Reading a nanobody interface on an ASCH domain protein

A tryptophan sits on a strand of our target, an ASCH domain-containing protein, with a glutamate two places before it. Together with a second strand and several loops, they form the site our nanobody faces.

The target: MKTLKFKPYFFEPLRSRKKMSTIRKSDKGLKKGDLVECWFEGTGFCLLRVVRRVEQVKFKDLKHNHAWFEGYRHVDLLKHELKSIYPDICGDTVLFQIIFERPTLPLQPFKIK

The starting nanobody: QVKLEESGGGSVQAGGSLRLSCAASGHTYRIYAMGWFRQVPGKEREGVARIRIADGRTWYADSVRDRFTISQDNAKNTVYLQMNSLKLEDTAIYYCTLVRRDPEDPDVLMSVWGQGTQVTVSS

Predicted starting complex, target first:
């Protein structure tokens, strides 16, 4: 089962799809079509997503489209957040943008009463 | 308003077997998955086994693969964890978990946890 961990403050941006991706230092073994459970630390909440694609990119090569998927208006805001998350990040650091879409699974799971 | 009742824990010698049960009661709609986590005191909880209700797909931690089997009885809203070939490192508190879908946003899941049951494996 594929999972990702998030800080709690990412729940609403991810749920609302303002944030449609996550940027990590590895691809987390994820590929197109994988169903991923996004767990929000300490909350007991999870969000279901499907991996649309995984894109490799260097920190220095981040552009507006990467920031847009992350829910930022400007790439400088994205870079500032990434430096806060990864203090050792530099221009040549290789990153992986995992882009999500909504799952097509049935909306009404098993009911008992 | 979902309650989880765990049973079947206890002490067993290494190489032995135990079967854990977890019965869900109350408002048990929109169950996405049920499963088991375990925790050794002073360490983080780790996932052990899980079954997705809609299609019966199972997942196991590598450390228990081929030794533990998760199954469900839909008529009883119950899941079982058959634990075979138990090892000293399997000693932990085992927590039943239930994951259900939010009715207003079906991509959102909420977890419910049992109180835990002790499993102790001795040599």
């Amino acid at each position: 089962m594929k999972t990702l961990k998030f800080k709690p403050y990412f729940f609403e941006p991810l749920r609302s799809r303002k944030k449609m991706s996550t940027i990590r230092k590895s691809d987390k073994g994820l590929k197109k079509g994988d169903l991923v459970e996004c767990w929000f630390e300490g909350t007991g909440f999870c969000l279901l997503r499907v991996v649309r694609r995984v894109e490799q990119v260097k920190f220095k090569d981040l552009k507006h489209n990467h920031a847009w998927f992350e829910g930022y208006r400007h790439v400088d805001l994205l870079k500032h957040e990434l430096k806060s998350i990864y203090p050792d990040i530099c221009g040549d650091t290789v990153l992986f943008q995992i882009i999500f879409e909504r799952p097509t699974l049935p909306l009404q799971p098993f009911k008992i009463k | 308003q979902v309650k989880l009742e765990e049973s079947g824990g206890g002490s067993v010698q290494a190489g032995g077997s135990l079967r854990l049960s977890c019965a869900a009661s109350g408002h048990t709609y929109r169950i996405y998955a049920m499963g088991w986590f375990r925790q050794v005191p002073g360490k983080e909880r780790e996932g052990v086994a899980r079954i997705r209700i809609a299609d019966g797909r199972t997942w196991y931690a590598d450390s228990v693969r081929d030794r533990f089997t998760i199954s469900q009885d839909n008529a009883k809203n119950t899941v079982y964890l058959q634990m075979n070939s138990l090892k000293l490192e399997d000693t932990a508190i085992y927590y039943c978990t239930l994951v259900r879908r939010d009715p207003e946003d079906p991509d959102v899941l909420m977890s419910v946890w049992g109180q835990g049951t002790q499993v102790t494996v001795s040599s």

Every structure and outcome here is a computer prediction, untested by experiment. Numbering runs sequentially along each chain, without an antibody scheme.

At the outset, the binder's CDR3 loop lies along target residues G44 to L48, joined to them by backbone hydrogen bonds, with CDR1 and CDR2 alongside. Each trial alters the best binder so far, which we call the reference.

We begin with D to T at position 107 in CDR3, where the aspartate forms salt bridges with target R49 and R102. The variant is predicted to perform better and becomes the reference. Threonine keeps the backbone bond to target L48 and hydrogen-bonds to R49, while binder D105 switches from target R15 to R102. A compact, neutral side chain may suffice when a neighbor supplies the charge.

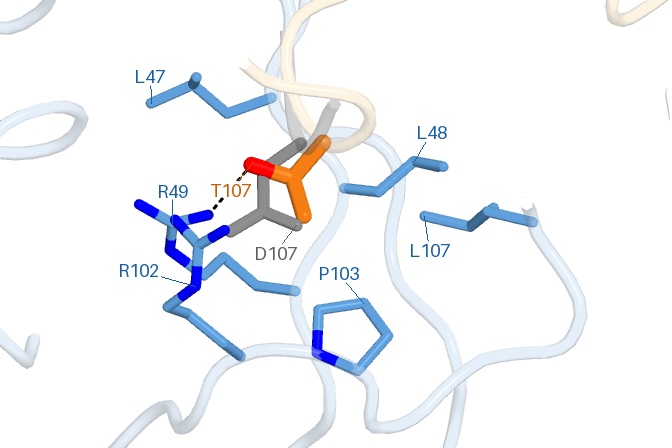
D to T at position 107 near target L48, R49 and R102, with the old side chain gray, the new one orange and the target blue. Throughout, dashed lines are the polar contacts of just the one model drawn; the description keeps to bonds found in a majority of the models.

Next come A to S at position 54, R to Y at 101 and P to N at 106. The first two touch target F110, and the proline touches target L107. Predicted binding improves, so we keep all three. Serine holds its contact, asparagine only grazes the target, and tyrosine lies against target L107 and Q108, bonding to the L107 backbone. Binder Y32 also gains a hydrogen bond to target E37. The ring may suit this loop, but the credit is shared.

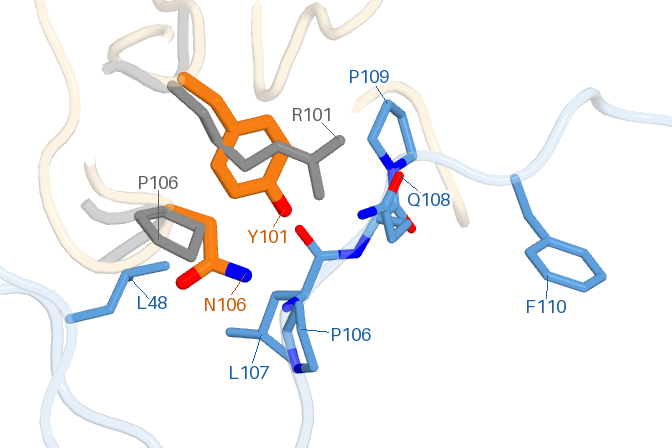
R to Y at 101 and P to N at 106, with target L107, Q108 and F110.

Now take M to K at position 110 and S to I at 111, which touch target F45 and G44 respectively. With both, the binder is expected to bind more strongly, and they carry forward. Lysine still rests on F45, while isoleucine keeps the backbone bond to G44 and reaches target W39. Covering that tryptophan with a hydrophobic side chain plausibly helps.

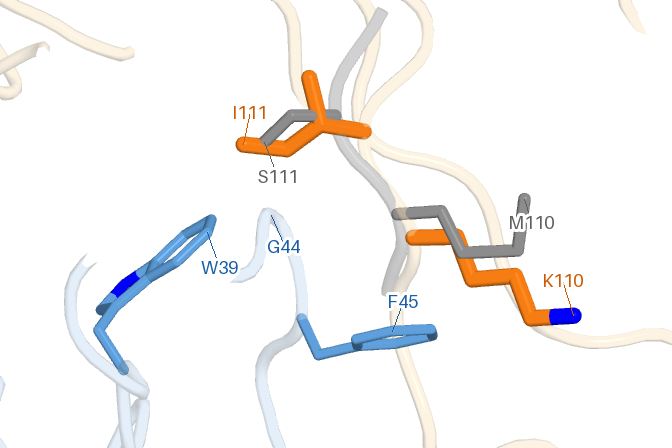
M to K at 110 and S to I at 111, with target W39, G44 and F45.

In CDR1 we try T to S at position 28 and Y to L at 32. The threonine only brushes the target; the tyrosine bonds to target E37 and leans on L48. Once these are made, the predicted interaction is badly undermined, and no reliable placement emerges. Leucine has neither ring nor hydroxyl, making it the likelier cause.

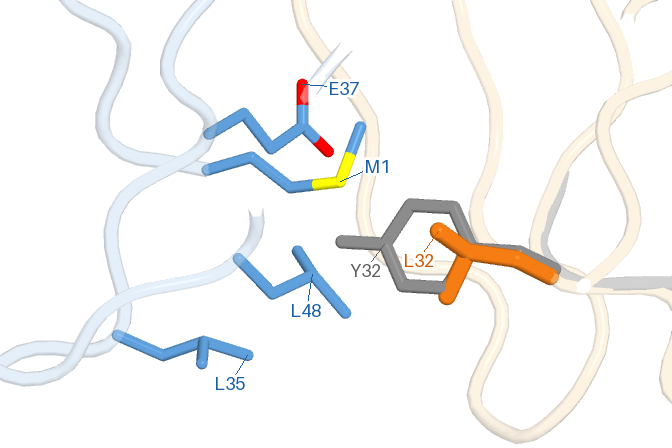
Y to L at 32, with target E37 and L48.

Consider L to F at position 109 with K to I at 110. The leucine sits against target C46 and L48, the lysine against F45. Here is what the pair does: it sharply lowers predicted affinity. The binding position becomes uncertain, leaving no contacts to read. Perhaps phenylalanine crowds the paired backbones.

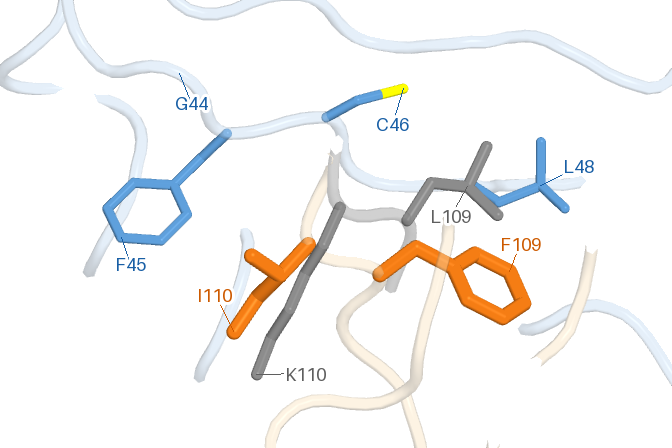
L to F at 109 and K to I at 110, with target F45, C46 and L48.

Then R to M at position 50 in CDR2, where arginine forms a salt bridge with target E37 and touches W39. This variant performs far worse in the prediction. The binder settles differently, with methionine against target P106. Since methionine cannot pair with a carboxylate, the salt bridge probably helps orient the binder.

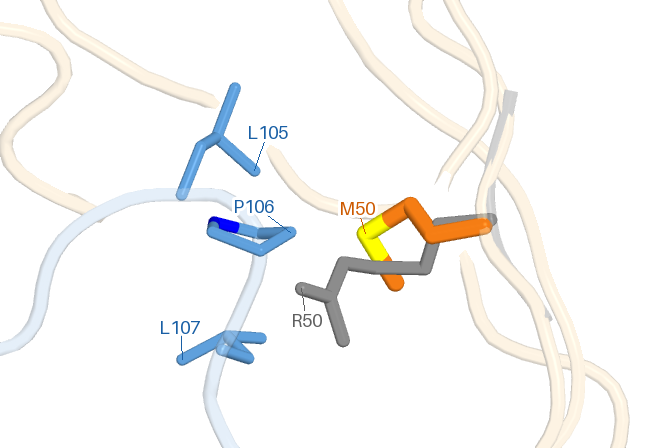
R to M at 50, with target L105, P106 and L107.

The next trial combines R to W at position 52, Y to A at 101 and D to Q at 105. The arginine touches target M1, the tyrosine now only skims the target, and the aspartate has no steady partner. Modelled binding weakens greatly. Tryptophan keeps M1 and bonds to target E37, and glutamine bonds to target R15, but binder Y29, R50 and W59 each lose a contact. We cannot separate the three effects here.

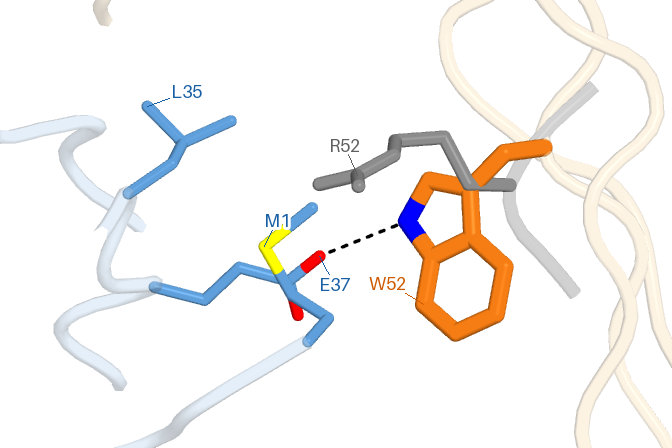
R to W at 52, with target M1, L35 and E37.

Take Y to P at position 32 and T to E at 107. The tyrosine holds target E37 and L48; the threonine meets L48 and P103. So altered, the binder is expected to bind far less strongly, and it finds no dependable position. Glutamate might seem suited to the nearby target arginines, but proline removes the tyrosine's ring and hydroxyl and constrains the backbone. Either could be responsible.

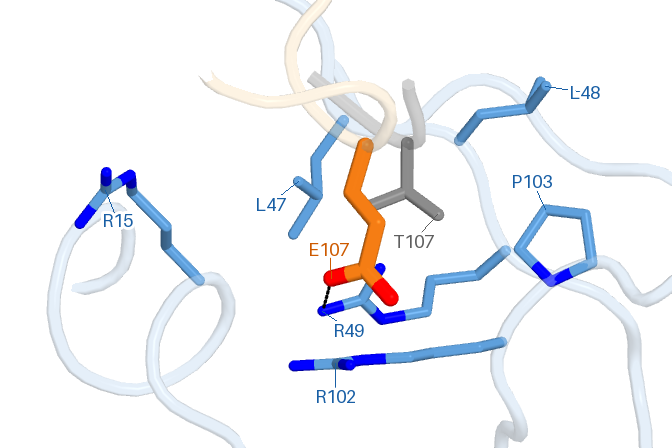
T to E at 107, with target R49, R102 and P103.

We return to R to W at position 52, beside target M1, now with D to T at 55, which has no regular contact. The predicted interaction is strengthened, giving us a new reference. Tryptophan again touches M1 and bonds to target E37. Binder V108 gains target F45 and binder K110 bonds to the target T43 backbone, though binder R50 and W59 shed some packing. Tryptophan evidently can fit, which points to positions 101 or 105 for the earlier setback.

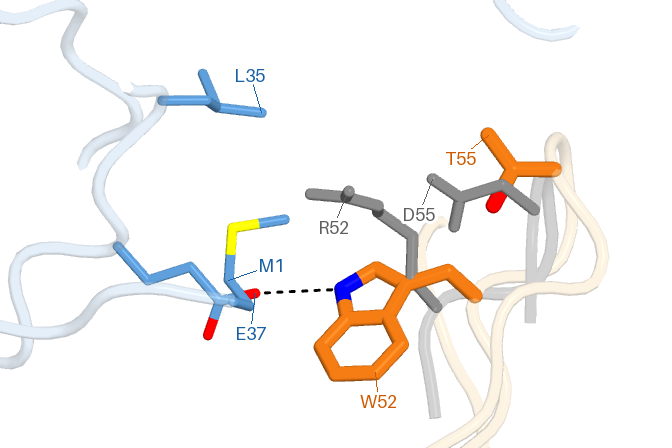
R to W at 52 and D to T at 55, with target M1 and E37.

Now K to M at position 110 and I to S at 111 restore the starting residues. Lysine currently touches target T43 and F45, and isoleucine W39 and G44. The effect is lower predicted affinity. The F45 and G44 contacts at these positions survive, but the T43 bond and W39 packing disappear, probably explaining the loss.

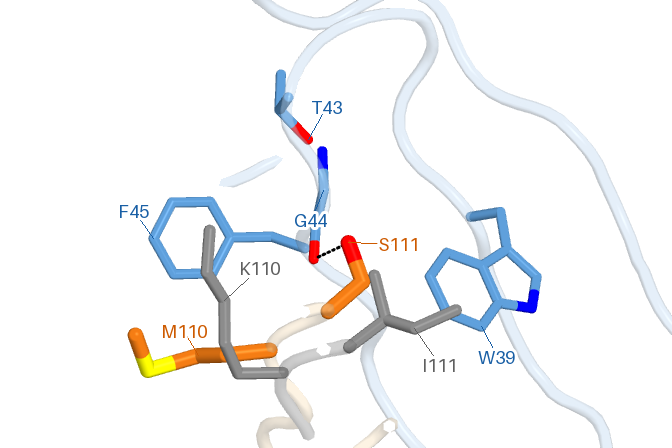
K to M at 110 and I to S at 111, with target W39, T43, G44 and F45.

Next, Y to F at position 32, which bonds to target E37, and N to V at 106, which touches target L107. The variant is computed to perform far worse than the reference. The binder shifts, valine makes only glancing contact, and phenylalanine keeps target L48 but loses E37. Binder W52 loses its E37 bond too. The missing hydroxyl is a reasonable suspect, though valine may contribute.

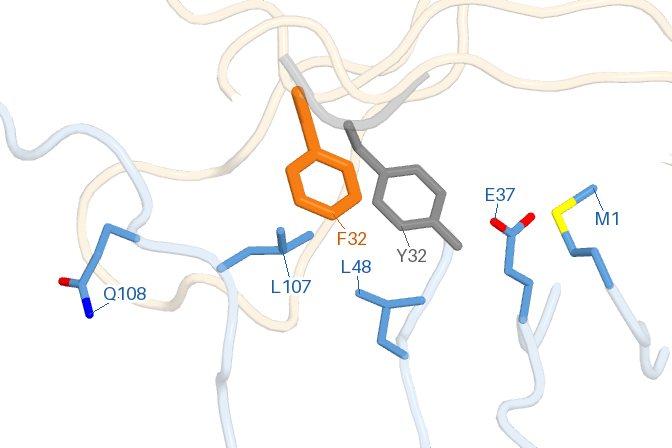
Y to F at 32, with target E37 and L48.

Here we combine T to I at position 28, R to G at 57 and L to F at 109. The first two hardly reach the target; the leucine sits against target C46 and L48. Predicted binding weakens severely, with no trustworthy arrangement. Phenylalanine at 109 has now accompanied this result twice, suggesting limited room.

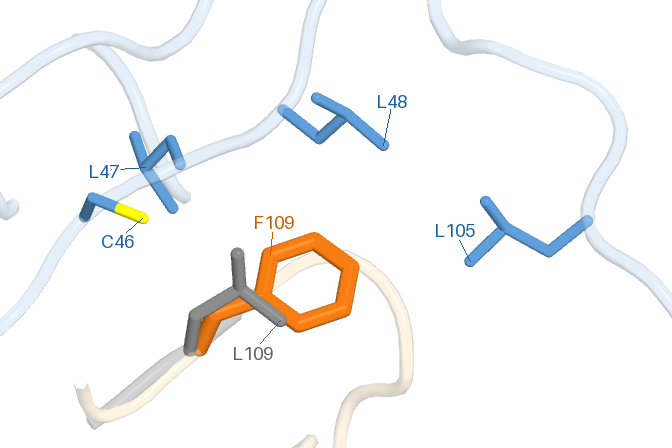
L to F at 109, with target C46, L47 and L48.

Another pair is I to T at position 31, against target I112, and L to E at 109, against target C46 and L48. This binder is expected to bind much less strongly, and its placement is unresolved. Both substitutions make a hydrophobic contact polar, and burying a charge at 109 would probably be costly.

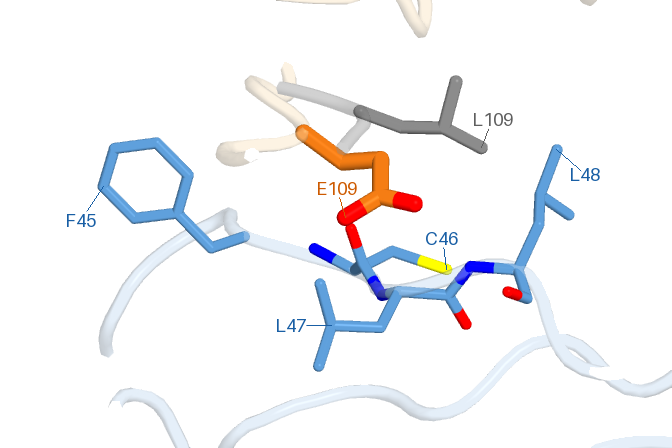
L to E at 109, with target C46 and L48.

Now Y to W at position 32 alone, replacing the ring that meets target E37 and L48. The modelled interaction is heavily undermined. Yet tryptophan keeps the E37 bond and spreads onto target M1, L35 and L107 to P109. Meanwhile binder T107 and K110 lose their bonds to target R102 and T43. The larger ring may unseat CDR3, so more contact need not mean a better fit.

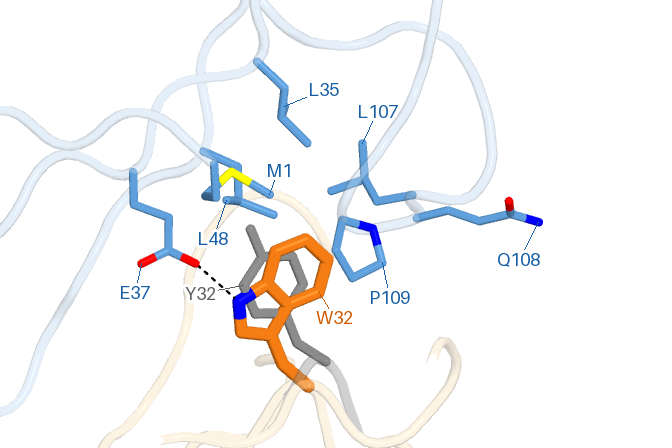
Y to W at 32, with target M1, L35, E37 and L48.

Consider R to Y at position 30, Y to H at 32 and I to V at 111. The arginine grazes the target near F110, the tyrosine meets target E37 and L48, and the isoleucine meets W39 and G44. Together the substitutions greatly lower predicted affinity. The new tyrosine gains target P109 and F110, and valine keeps isoleucine's contacts. Histidine bonds to E37 but loses L48, while binder W52 and K110 lose hydrogen bonds. Reaching E37 from position 32 is apparently not enough.

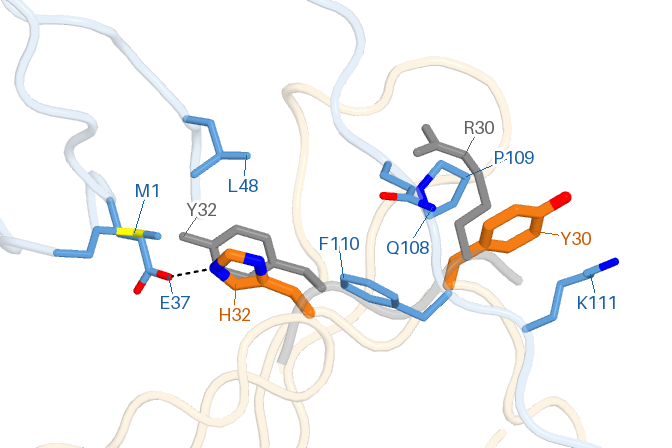
R to Y at 30 and Y to H at 32, with target E37, L48, P109 and F110.

We try R to K at position 57, Y to F at 101 and T to S at 107. The first two make only faint contact; threonine bonds to target L48, R49 and R102. The variant is predicted to perform worse. Lysine and phenylalanine add no firm contact, serine loses R102, and binder K110 loses target T43. Threonine's methyl may help aim its hydroxyl, though this trial cannot isolate that.

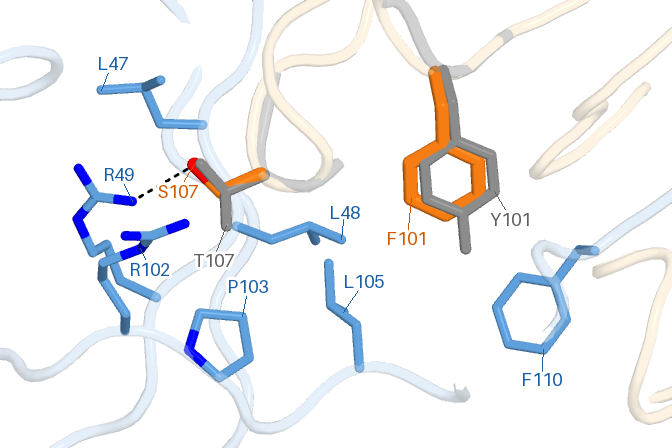
Y to F at 101 and T to S at 107, with target L48, R49 and R102.

The best design overall is therefore the reference from the ninth trial, carrying W52, S54, T55, Y101, N106, T107, K110 and I111. It is predicted to bind far better than the start, with a confidently modelled interface.

Its sequence: QVKLEESGGGSVQAGGSLRLSCAASGHTYRIYAMGWFRQVPGKEREGVARIWISTGRTWYADSVRDRFTISQDNAKNTVYLQMNSLKLEDTAIYYCTLVRYDPEDNTVLKIVWGQGTQVTVSS

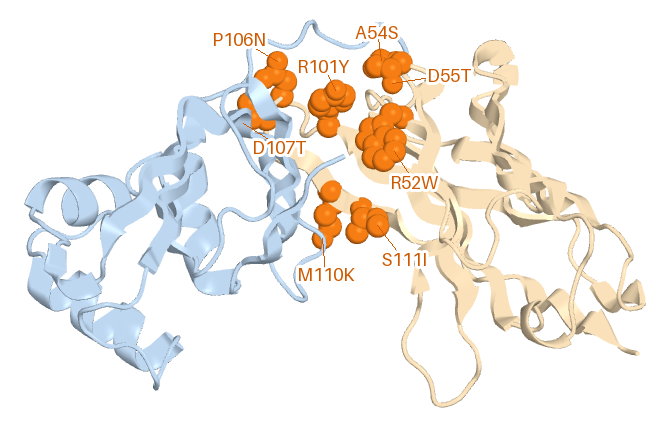
The final complex, target pale blue and binder pale orange, with side chains that differ from the start as orange spheres.

So what does this target want? The predictions favor a CDR3 bonded to the backbone of target G44, C46 and L48. Along it, they favor compact, polar threonine at 107 facing target R49 and R102, leucine at 109 against C46 and L48, and lysine at 110 with isoleucine at 111 covering T43, F45 and W39. Around target E37, they favor a positive charge at binder position 50, tyrosine at 32 offering both a hydrogen bond and packing on L48, and tryptophan at 52, although it was never tested alone.

The predictions argue against removing the charge at 50 or replacing the tyrosine at 32, even with another aromatic. Bulk or charge at 109 also looks unfavorable, though those substitutions always came with others.